The binder covers a largely helical surface of a DUF1415 domain-containing protein from Aquimonas, where alanines and leucines form a nonpolar patch bordered by acidic side chains.

Target sequence: MPTRDPSTALAACQQWLERAVIGLNLCPYARAPHVGGRIRWVLSEAADSDGVIEELLRELEHLRQHEITEVETTLLVVPQLLADFDGYLDLLHAAEALLQALGYAGEFQLASFHPDYRFEGADADAVENCTNRSPLPMLHVLREDSISRIVDAGADVDAIPERNQQRLRELGHAGWRRLFEAD

Starting minibinder, 72 residues long: MNEKIEKLLKKLEKFLEAAGASDNELAEIFERFFKELKKILSKEEAEEIFKEMVKIYLRARRRNRENSSDKQ

Predicted structure:
């Protein structure tokens, strides 16, 4: 696991975004906001899960107050908490319910990334799990408007998960590890 | 205000412990309690109470995970 130091933690996550998410085309729509400086990176300073929820709510309001051309999406990186994947899922579940209850669900949705991510029913060692394995736990806040624009442009977003899993099967664990090796 | 809210949160805690909530059930539970809170609180006050609701849920889930681990 990368260090808790803020500069090292964010650098590791940005490398992951560049080399895995963009480099393997796991999210075909990540490159533009990354190159355009429209991804807001936030390093959590929370002491507990309650604090992470408070940070998330602040970030939802921040996204609502900014245009998509300024801040398209937010990655809330949690370096000091949620190392246990089951605990991370409980937080994610609560966060999704909170978004729905407070009326954010029509504006925003959450995507999950975790170092020990595991798809339901998958073996923990399955290479396909790497599609969502970030260096640190994080909550990814997406705008529904971003997704709508992508779909309106003709993208088949429903095909992405299976395509990603196939790509990871072809790459294999050794190929995955090589992505993050120093040159 | 605190006493009335505390009673609602205690009711929520009992409900969540009994229900063993799934993702869909949790959202419905939160929405139901939000409607009740909205009758008596501002949006900002309701948001603070939702933070307390999340704390209650996460404590219940942590206890459940620890109990399952101990049974192994």
């Amino acid at each position: 696991m990368p260090t808790r130091d803020p500069s090292t933690a964010l650098a590791a996550c940005q490398q992951w975004l560049e080399r895995a998410v963009i480099g393997l085309n796991l999210c075909p729509y990540a490159r533009a906001p990354h190159v355009g400086g429209r991804i807001r990176w936030v390093l959590s300073e929370a002491a507990d899960s309650d604090g992470v929820i408070e940070e998330l709510l602040r970030e939802l309001e921040h996204l609502r107050q900014h245009e998509i051309t300024e801040v398209e999406t937010t990655l809330l990186v949690v370096p000091q908490l949620l190392a246990d994947f089951d605990g991370y899922l409980d937080l994610l579940h609560a966060a999704e319910a909170l978004l729905q209850a407070l009326g954010y669900a029509g504006e925003f949705q959450l995507a999950s990334f975790h170092p020990d991510y595991r798809f339901e029913g998958a073996d923990a060692d399955a290479v396909e799990n790497c599609t969502n394995r970030s260096p640190l736990p994080m909550l990814h806040v997406l705008r529904e408007d971003s997704i709508s624009r992508i779909v309106d442009a003709g993208a088949d977003v429903d095909a992405i998960p299976e395509r990603n899993q196939q790509r990871l099967r072809e790459l294999g664990h050794a190929g995955w590890r090589r992505l993050f090796e120093a040159d | 205000m605190n006493e009335k809210i505390e009673k609602l949160l205690k009711k929520l805690e009992k409900f969540l412990e009994a229900a063993g909530a799934s993702d869909n059930e949790l959202a419905e539970i939160f929405e139901r309690f939000f409607k009740e809170l909205k009758k008596i609180l501002s949006k900002e006050e309701a948001e603070e109470i939702f933070k307390e609701m999340v704390k209650i849920y996460l404590r219940a889930r942590r206890r459940n995970r620890e109990n399952s681990s101990d049974k192994q």

The binder's second helix lies against the target between His93 and Leu102, while its third reaches target residues Asp50, Leu57, Asp90 and Leu98. All structures and binding outcomes here are computed rather than measured. Each trial mutates the baseline, the best design so far.

The first trial changes alanine 27 to tyrosine, lysine 51 to arginine and arginine 61 to methionine, which is predicted to benefit binding. Where alanine hardly reached the target, Tyr27 rests on its His93 and hydrogen-bonds to that backbone. Arg51 adds salt bridges to target Asp50 and Glu54, while Met61 gives up one to Asp90 but stays in contact. The gains presumably outweigh that loss, and all three mutations enter the baseline.

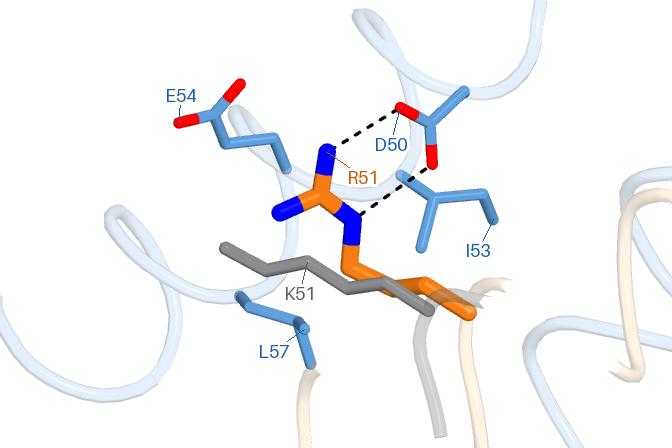
Lysine 51 (gray) to arginine (orange), with target Asp50, Ile53, Glu54 and Leu57 (blue). Only one of the repeated predictions is pictured each time, with dashes for its possible hydrogen bonds; a bond that most other predictions lack is treated as absent in the text.

Changing arginine 51 to tyrosine and leucine 58 to serine is expected to weaken binding greatly. No reliable bound arrangement emerges, so explanations rest on the old contacts: tyrosine cannot form arginine's salt bridges, and serine offers target Leu91 little nonpolar surface.

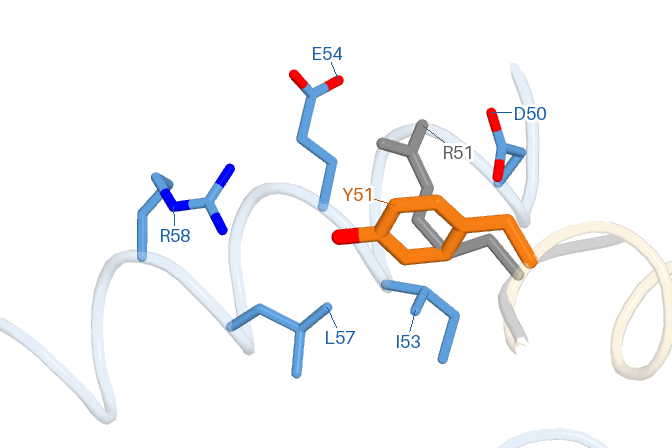
Arginine 51 to tyrosine on the baseline pose, near target Asp50 and Glu54.

With phenylalanine 30 to serine, arginine 51 to histidine and valine 54 to glutamine, the binder is modelled as binding far less tightly. Its placement is uncertain, but Phe30 and Val54 both covered target Ala94, whose methyl group probably suits polar neighbours poorly.

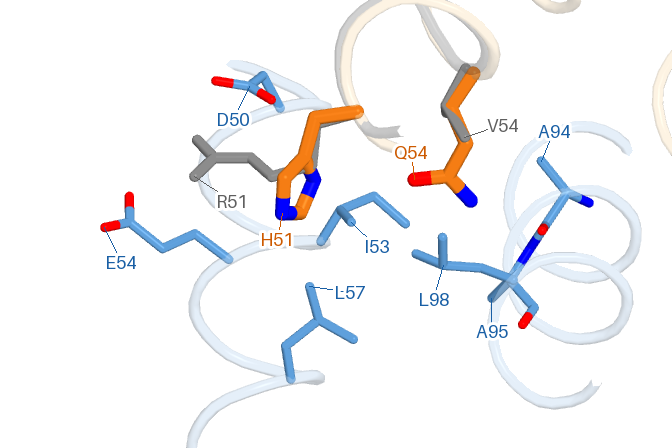
Arginine 51 to histidine and valine 54 to glutamine on the baseline pose, near target Glu54 and Ala94.

As for phenylalanine 34 to lysine with phenylalanine 50 to leucine, predicted binding ends up much worse. Both rings lay against target Leu98 and Ala101, but without a dependable model of the complex, the cause remains unclear.

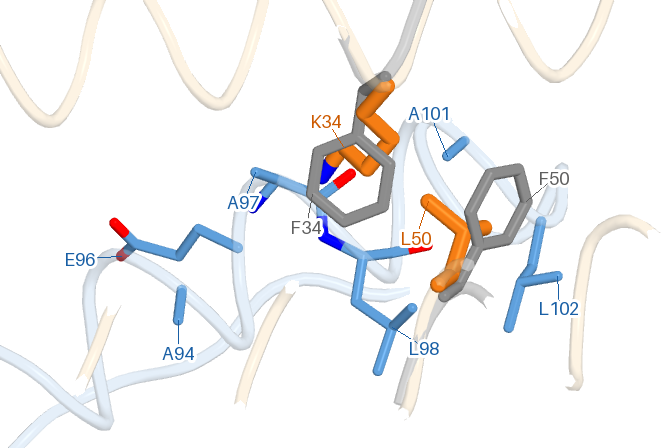
Phenylalanines 34 to lysine and 50 to leucine on the baseline pose, near target Leu98 and Ala101.

Mutating phenylalanine 30 to leucine and leucine 58 to isoleucine is very harmful to computed binding. The binder finds no convincing position although both residues remain hydrophobic, suggesting that shape matters near target Ala94 or Leu91.

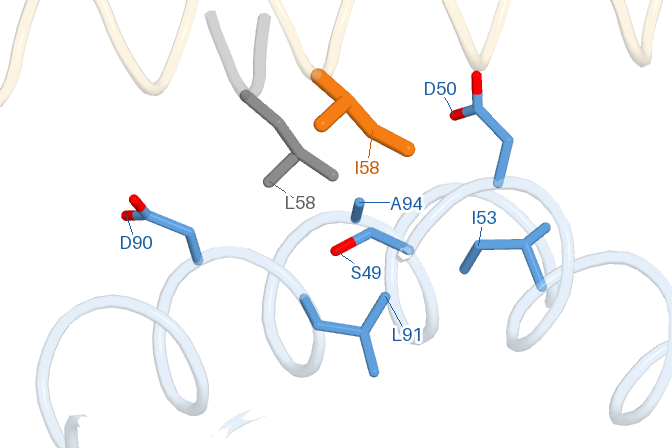
Leucine 58 to isoleucine, with target Asp90 and Leu91.

A variant combining lysine 38 to alanine, phenylalanine 50 to tyrosine and leucine 58 to aspartate is expected to bind far more weakly. The complex is unresolved, but aspartate could repel target Asp90, tyrosine brings a hydroxyl towards its leucines, and alanine may fall short of its Ala101.

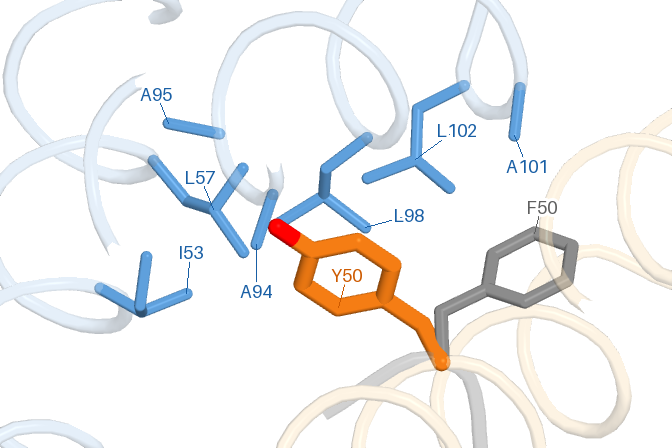
Phenylalanine 50 to tyrosine on the baseline pose, near target Leu98 and Leu102.

Taken together, phenylalanine 30 to asparagine, alanine 46 to lysine and lysine 55 to histidine greatly loosen predicted binding. No clear pose results. Ala46 only grazed the target, so losing Phe30's contact with target Ala94 or Lys55's salt bridge to Asp50 seems the likelier cause.

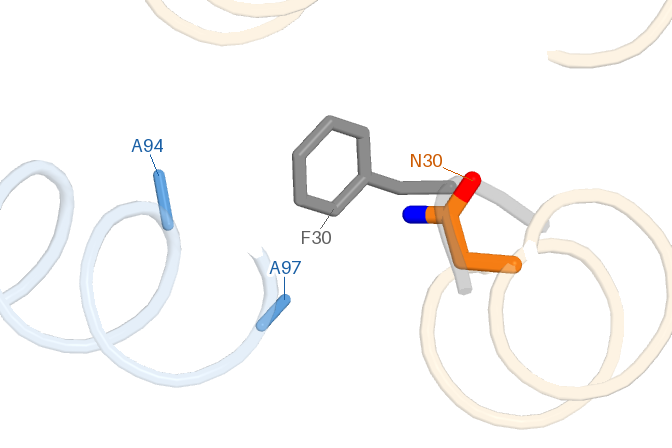
Phenylalanine 30 to asparagine on the baseline pose, near target Ala94 and Ala97.

After phenylalanine 34 to tyrosine and arginine 51 to lysine, modelled binding is much worse, and the geometry is uncertain. The added hydroxyl may sit poorly by target Ala97 and Leu98, or lysine may bridge its Asp50 and Glu54 less well than arginine's broad guanidinium group.

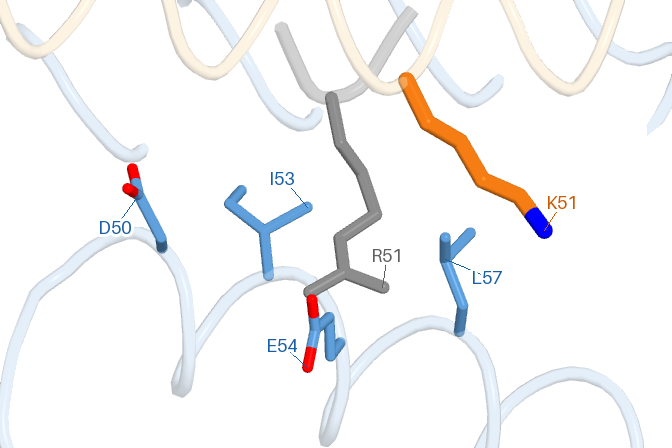
Arginine 51 to lysine, with target Asp50 and Glu54.

Changing lysine 38 to arginine, phenylalanine 50 to arginine and arginine 51 to tyrosine severely harms predicted binding. No trustworthy complex forms, plausibly because positive charge arrives beside the target's nonpolar Leu98 and Leu102 while disappearing from its acidic Asp50 and Glu54.

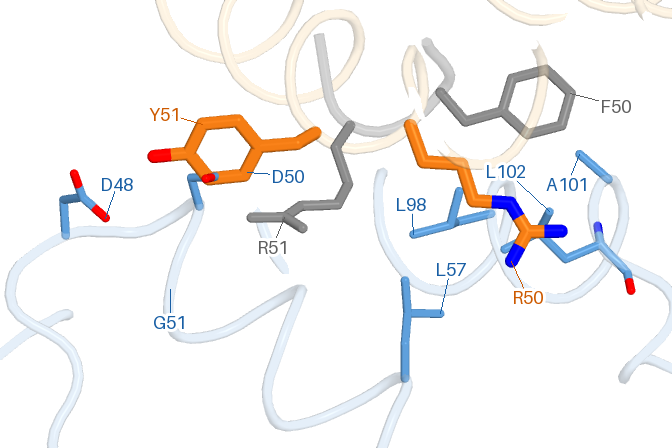
Phenylalanine 50 to arginine and arginine 51 to tyrosine on the baseline pose, near target Asp50 and Leu98.

The variant with valine 54 to leucine and leucine 58 to alanine is expected to show much weaker binding. It lacks a settled pose; the extra bulk may crowd target Ala94, while alanine may leave a gap beside its Leu91.

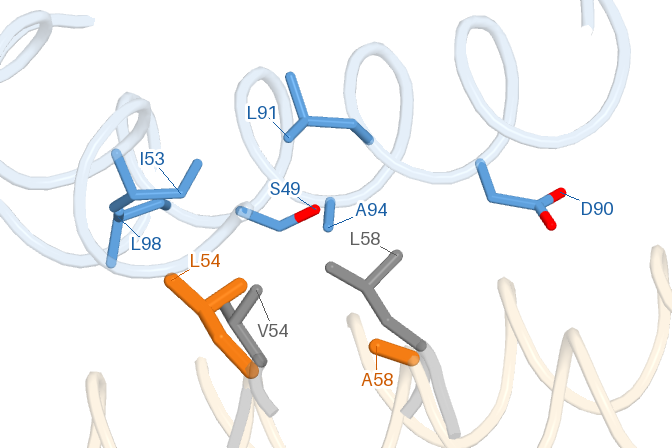
Valine 54 to leucine and leucine 58 to alanine on the baseline pose, near target Leu91 and Ala94.

Pairing valine 54 to leucine with lysine 55 to arginine gives far looser computed binding, again without a reliable placement. Arginine preserves the charge facing target Asp50, so suspicion falls on the larger residue at binder position 54, though neither mutation is tested alone.

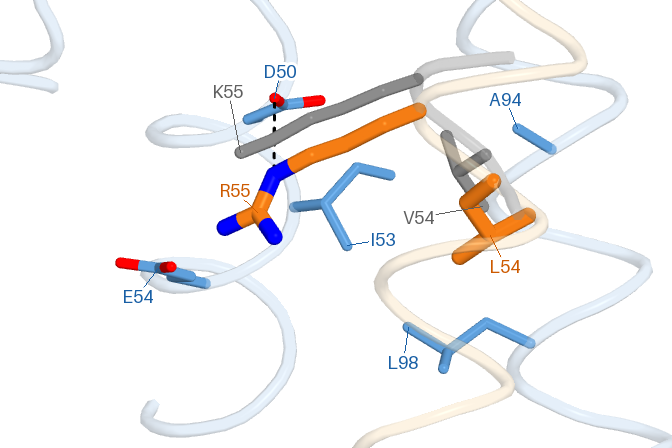
Valine 54 to leucine and lysine 55 to arginine, with target Asp50 and Ala94.

As for lysine 38 to arginine with methionine 61 to lysine, predicted binding ends up far worse, with no well-defined complex. The former contacts, with target Ala101 and Asp90 respectively, do not explain this.

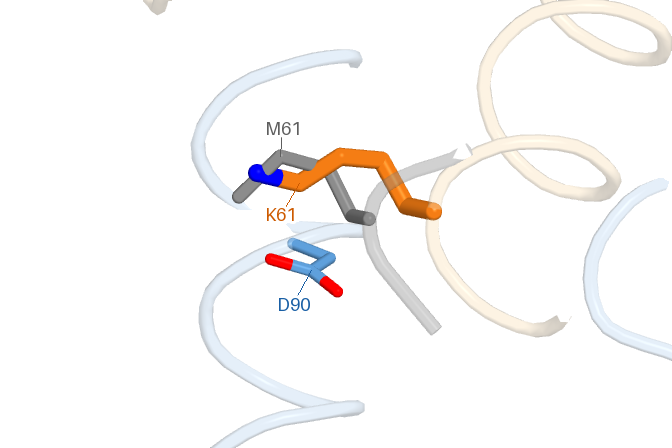
Methionine 61 to lysine, with target Asp90.

Mutating glutamate 47 to aspartate and phenylalanine 50 to tyrosine is strongly detrimental to modelled binding. The pose is doubtful, but aspartate may not reach target Leu57, and burying a hydroxyl among its Leu98, Ala101 and Leu102 could be costly.

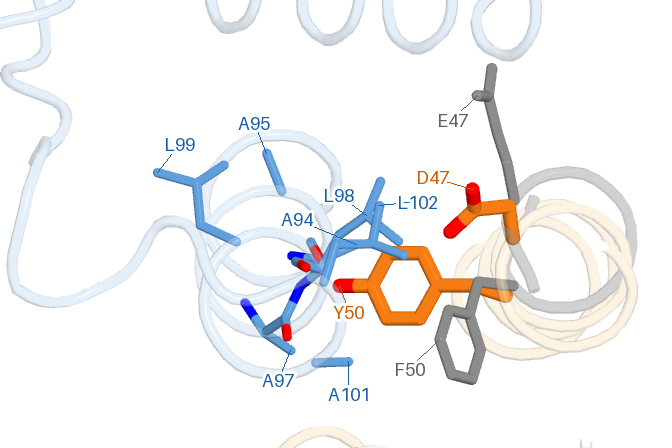
Glutamate 47 to aspartate and phenylalanine 50 to tyrosine on the baseline pose, near target Leu98 and Leu102.

The variant with aspartate 23 to arginine and phenylalanine 50 to leucine is expected to bind more strongly than the baseline. Asp23 had no stable partner, whereas Arg23 lies against target His93 and forms a salt bridge with Glu96. Leu50 keeps contact with target Leu98 and Leu102, and binder Leu26 now meets His93 and Ala97. The new charge pair plausibly helps, and both mutations are carried forward.

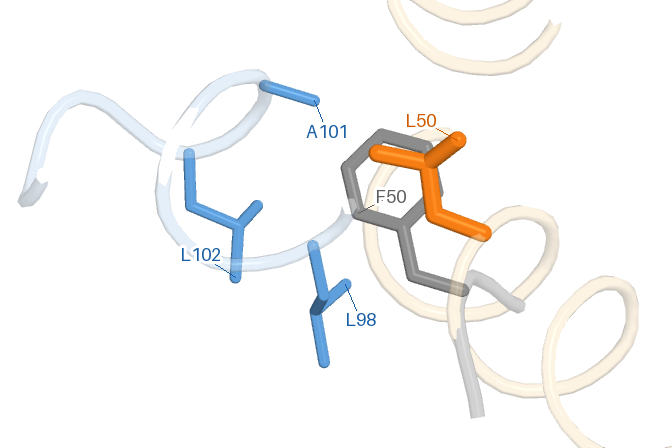
Phenylalanine 50 to leucine, with target Leu98, Ala101 and Leu102.

Together, arginine 23 to methionine, arginine 51 to lysine and lysine 55 to alanine leave predicted binding far looser than in this new baseline. No credible pose remains. Removing positive charges beside target Glu96 and Asp50 probably reduces attraction to the acidic border.

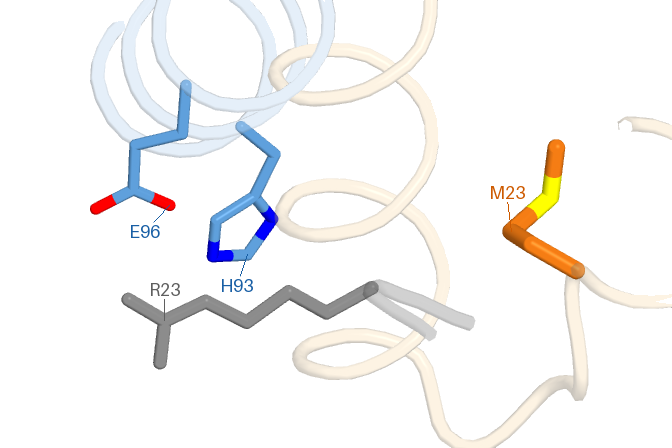
Arginine 23 to methionine on the baseline pose, near target His93 and Glu96.

With phenylalanine 34 to lysine and glutamate 47 to asparagine, computed binding ends up better. Phe34 touched target Ala101 and Leu102; Lys34 retains Ala101 and hydrogen-bonds to its backbone. Asn47 stays against target Leu102 while shedding a negative charge, which may suit this acidic protein. Both mutations join the baseline. Lys34 and Leu50 fared badly together before Arg23 and Asn47 were present, so their effect evidently depends on context.

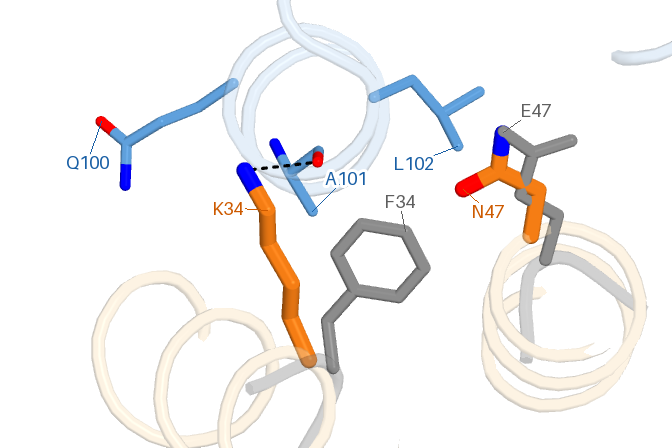
Phenylalanine 34 to lysine and glutamate 47 to asparagine, with target Gln100, Ala101 and Leu102.

Changing leucine 26 to alanine and aspartate 70 to arginine is very harmful to predicted binding. Ala26 loses leucine's contacts with target His93, Ala94 and Ala97, while neither residue at position 70 has a lasting partner. Binder Arg23 moves from target Glu96 to Asp86 and Asp90, and Tyr27 leaves Glu96 and Gln100, suggesting that Leu26 helps hold the helix in place.

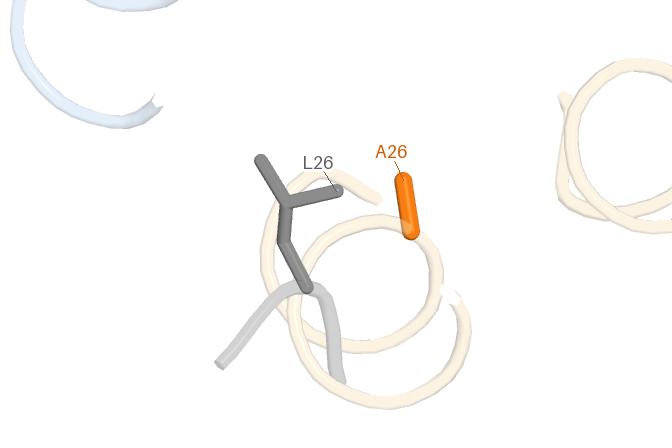
Leucine 26 to alanine, with the baseline binder laid onto the variant's pose.

A variant with tyrosine 27 to histidine and leucine 58 to isoleucine is expected to bind much more weakly. His27 keeps tyrosine's partners and adds a hydrogen bond to target Gln100, while Ile58 retains target Leu91 but loses Asp90. Isoleucine's branching may fit poorly, though these modest changes hardly explain so large a drop.

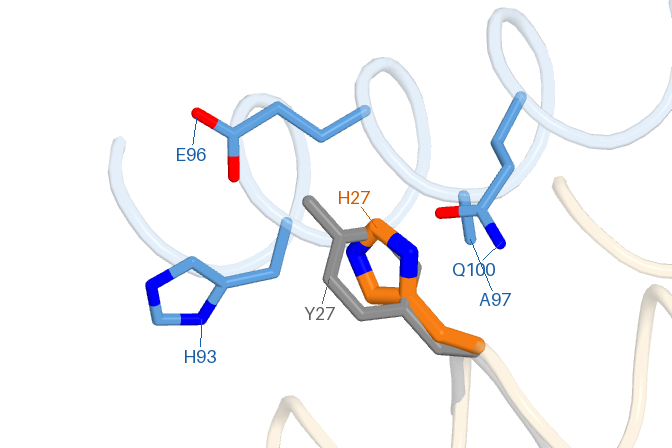
Tyrosine 27 to histidine, with target His93, Glu96, Ala97 and Gln100.

The best design therefore carries Arg23, Tyr27, Lys34, Asn47, Leu50, Arg51 and Met61. It is predicted to bind far better than the starting design, through a confidently modelled interface.

Final sequence: MNEKIEKLLKKLEKFLEAAGASRNELYEIFERFKKELKKILSKEEANEILREMVKIYLRAMRRNRENSSDKQ

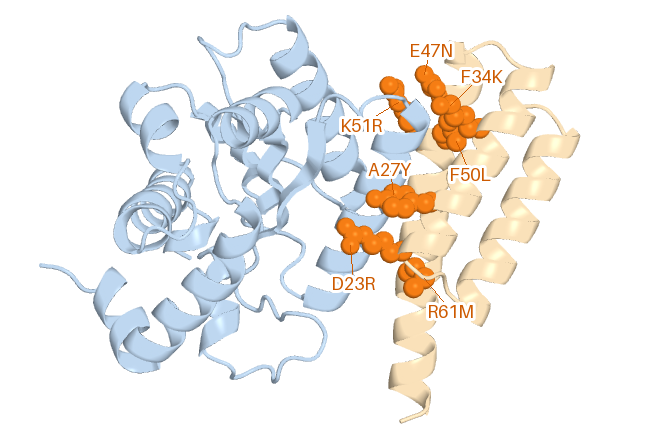
The final complex, with the target pale blue, the binder pale orange and side chains that differ from the start as orange spheres.

Against this target, the predictions favour a closely fitted hydrophobic centre, with binder Leu26, Phe30, Leu50, Val54 and Leu58 covering the target's Leu91, Ala94, Ala97, Leu98 and Ala101. Around it they favour positive side chains near acidic ones, with Arg23 at target Glu96, Arg51 and Lys55 near Asp50, and Arg65 at Asp90. The binder's aromatic Tyr27, hydrogen-bonding Lys34 and neutral Asn47 and Met61 complete the rim.

The predictions disfavour shrinking or reshaping binder residues 26, 30 and 58, enlarging residue 54, placing tyrosine or arginine at 50, and replacing Arg51, even with lysine. Because every trial combines mutations, these preferences are inferred from combinations, and a substitution that fares poorly in one background may still belong in another.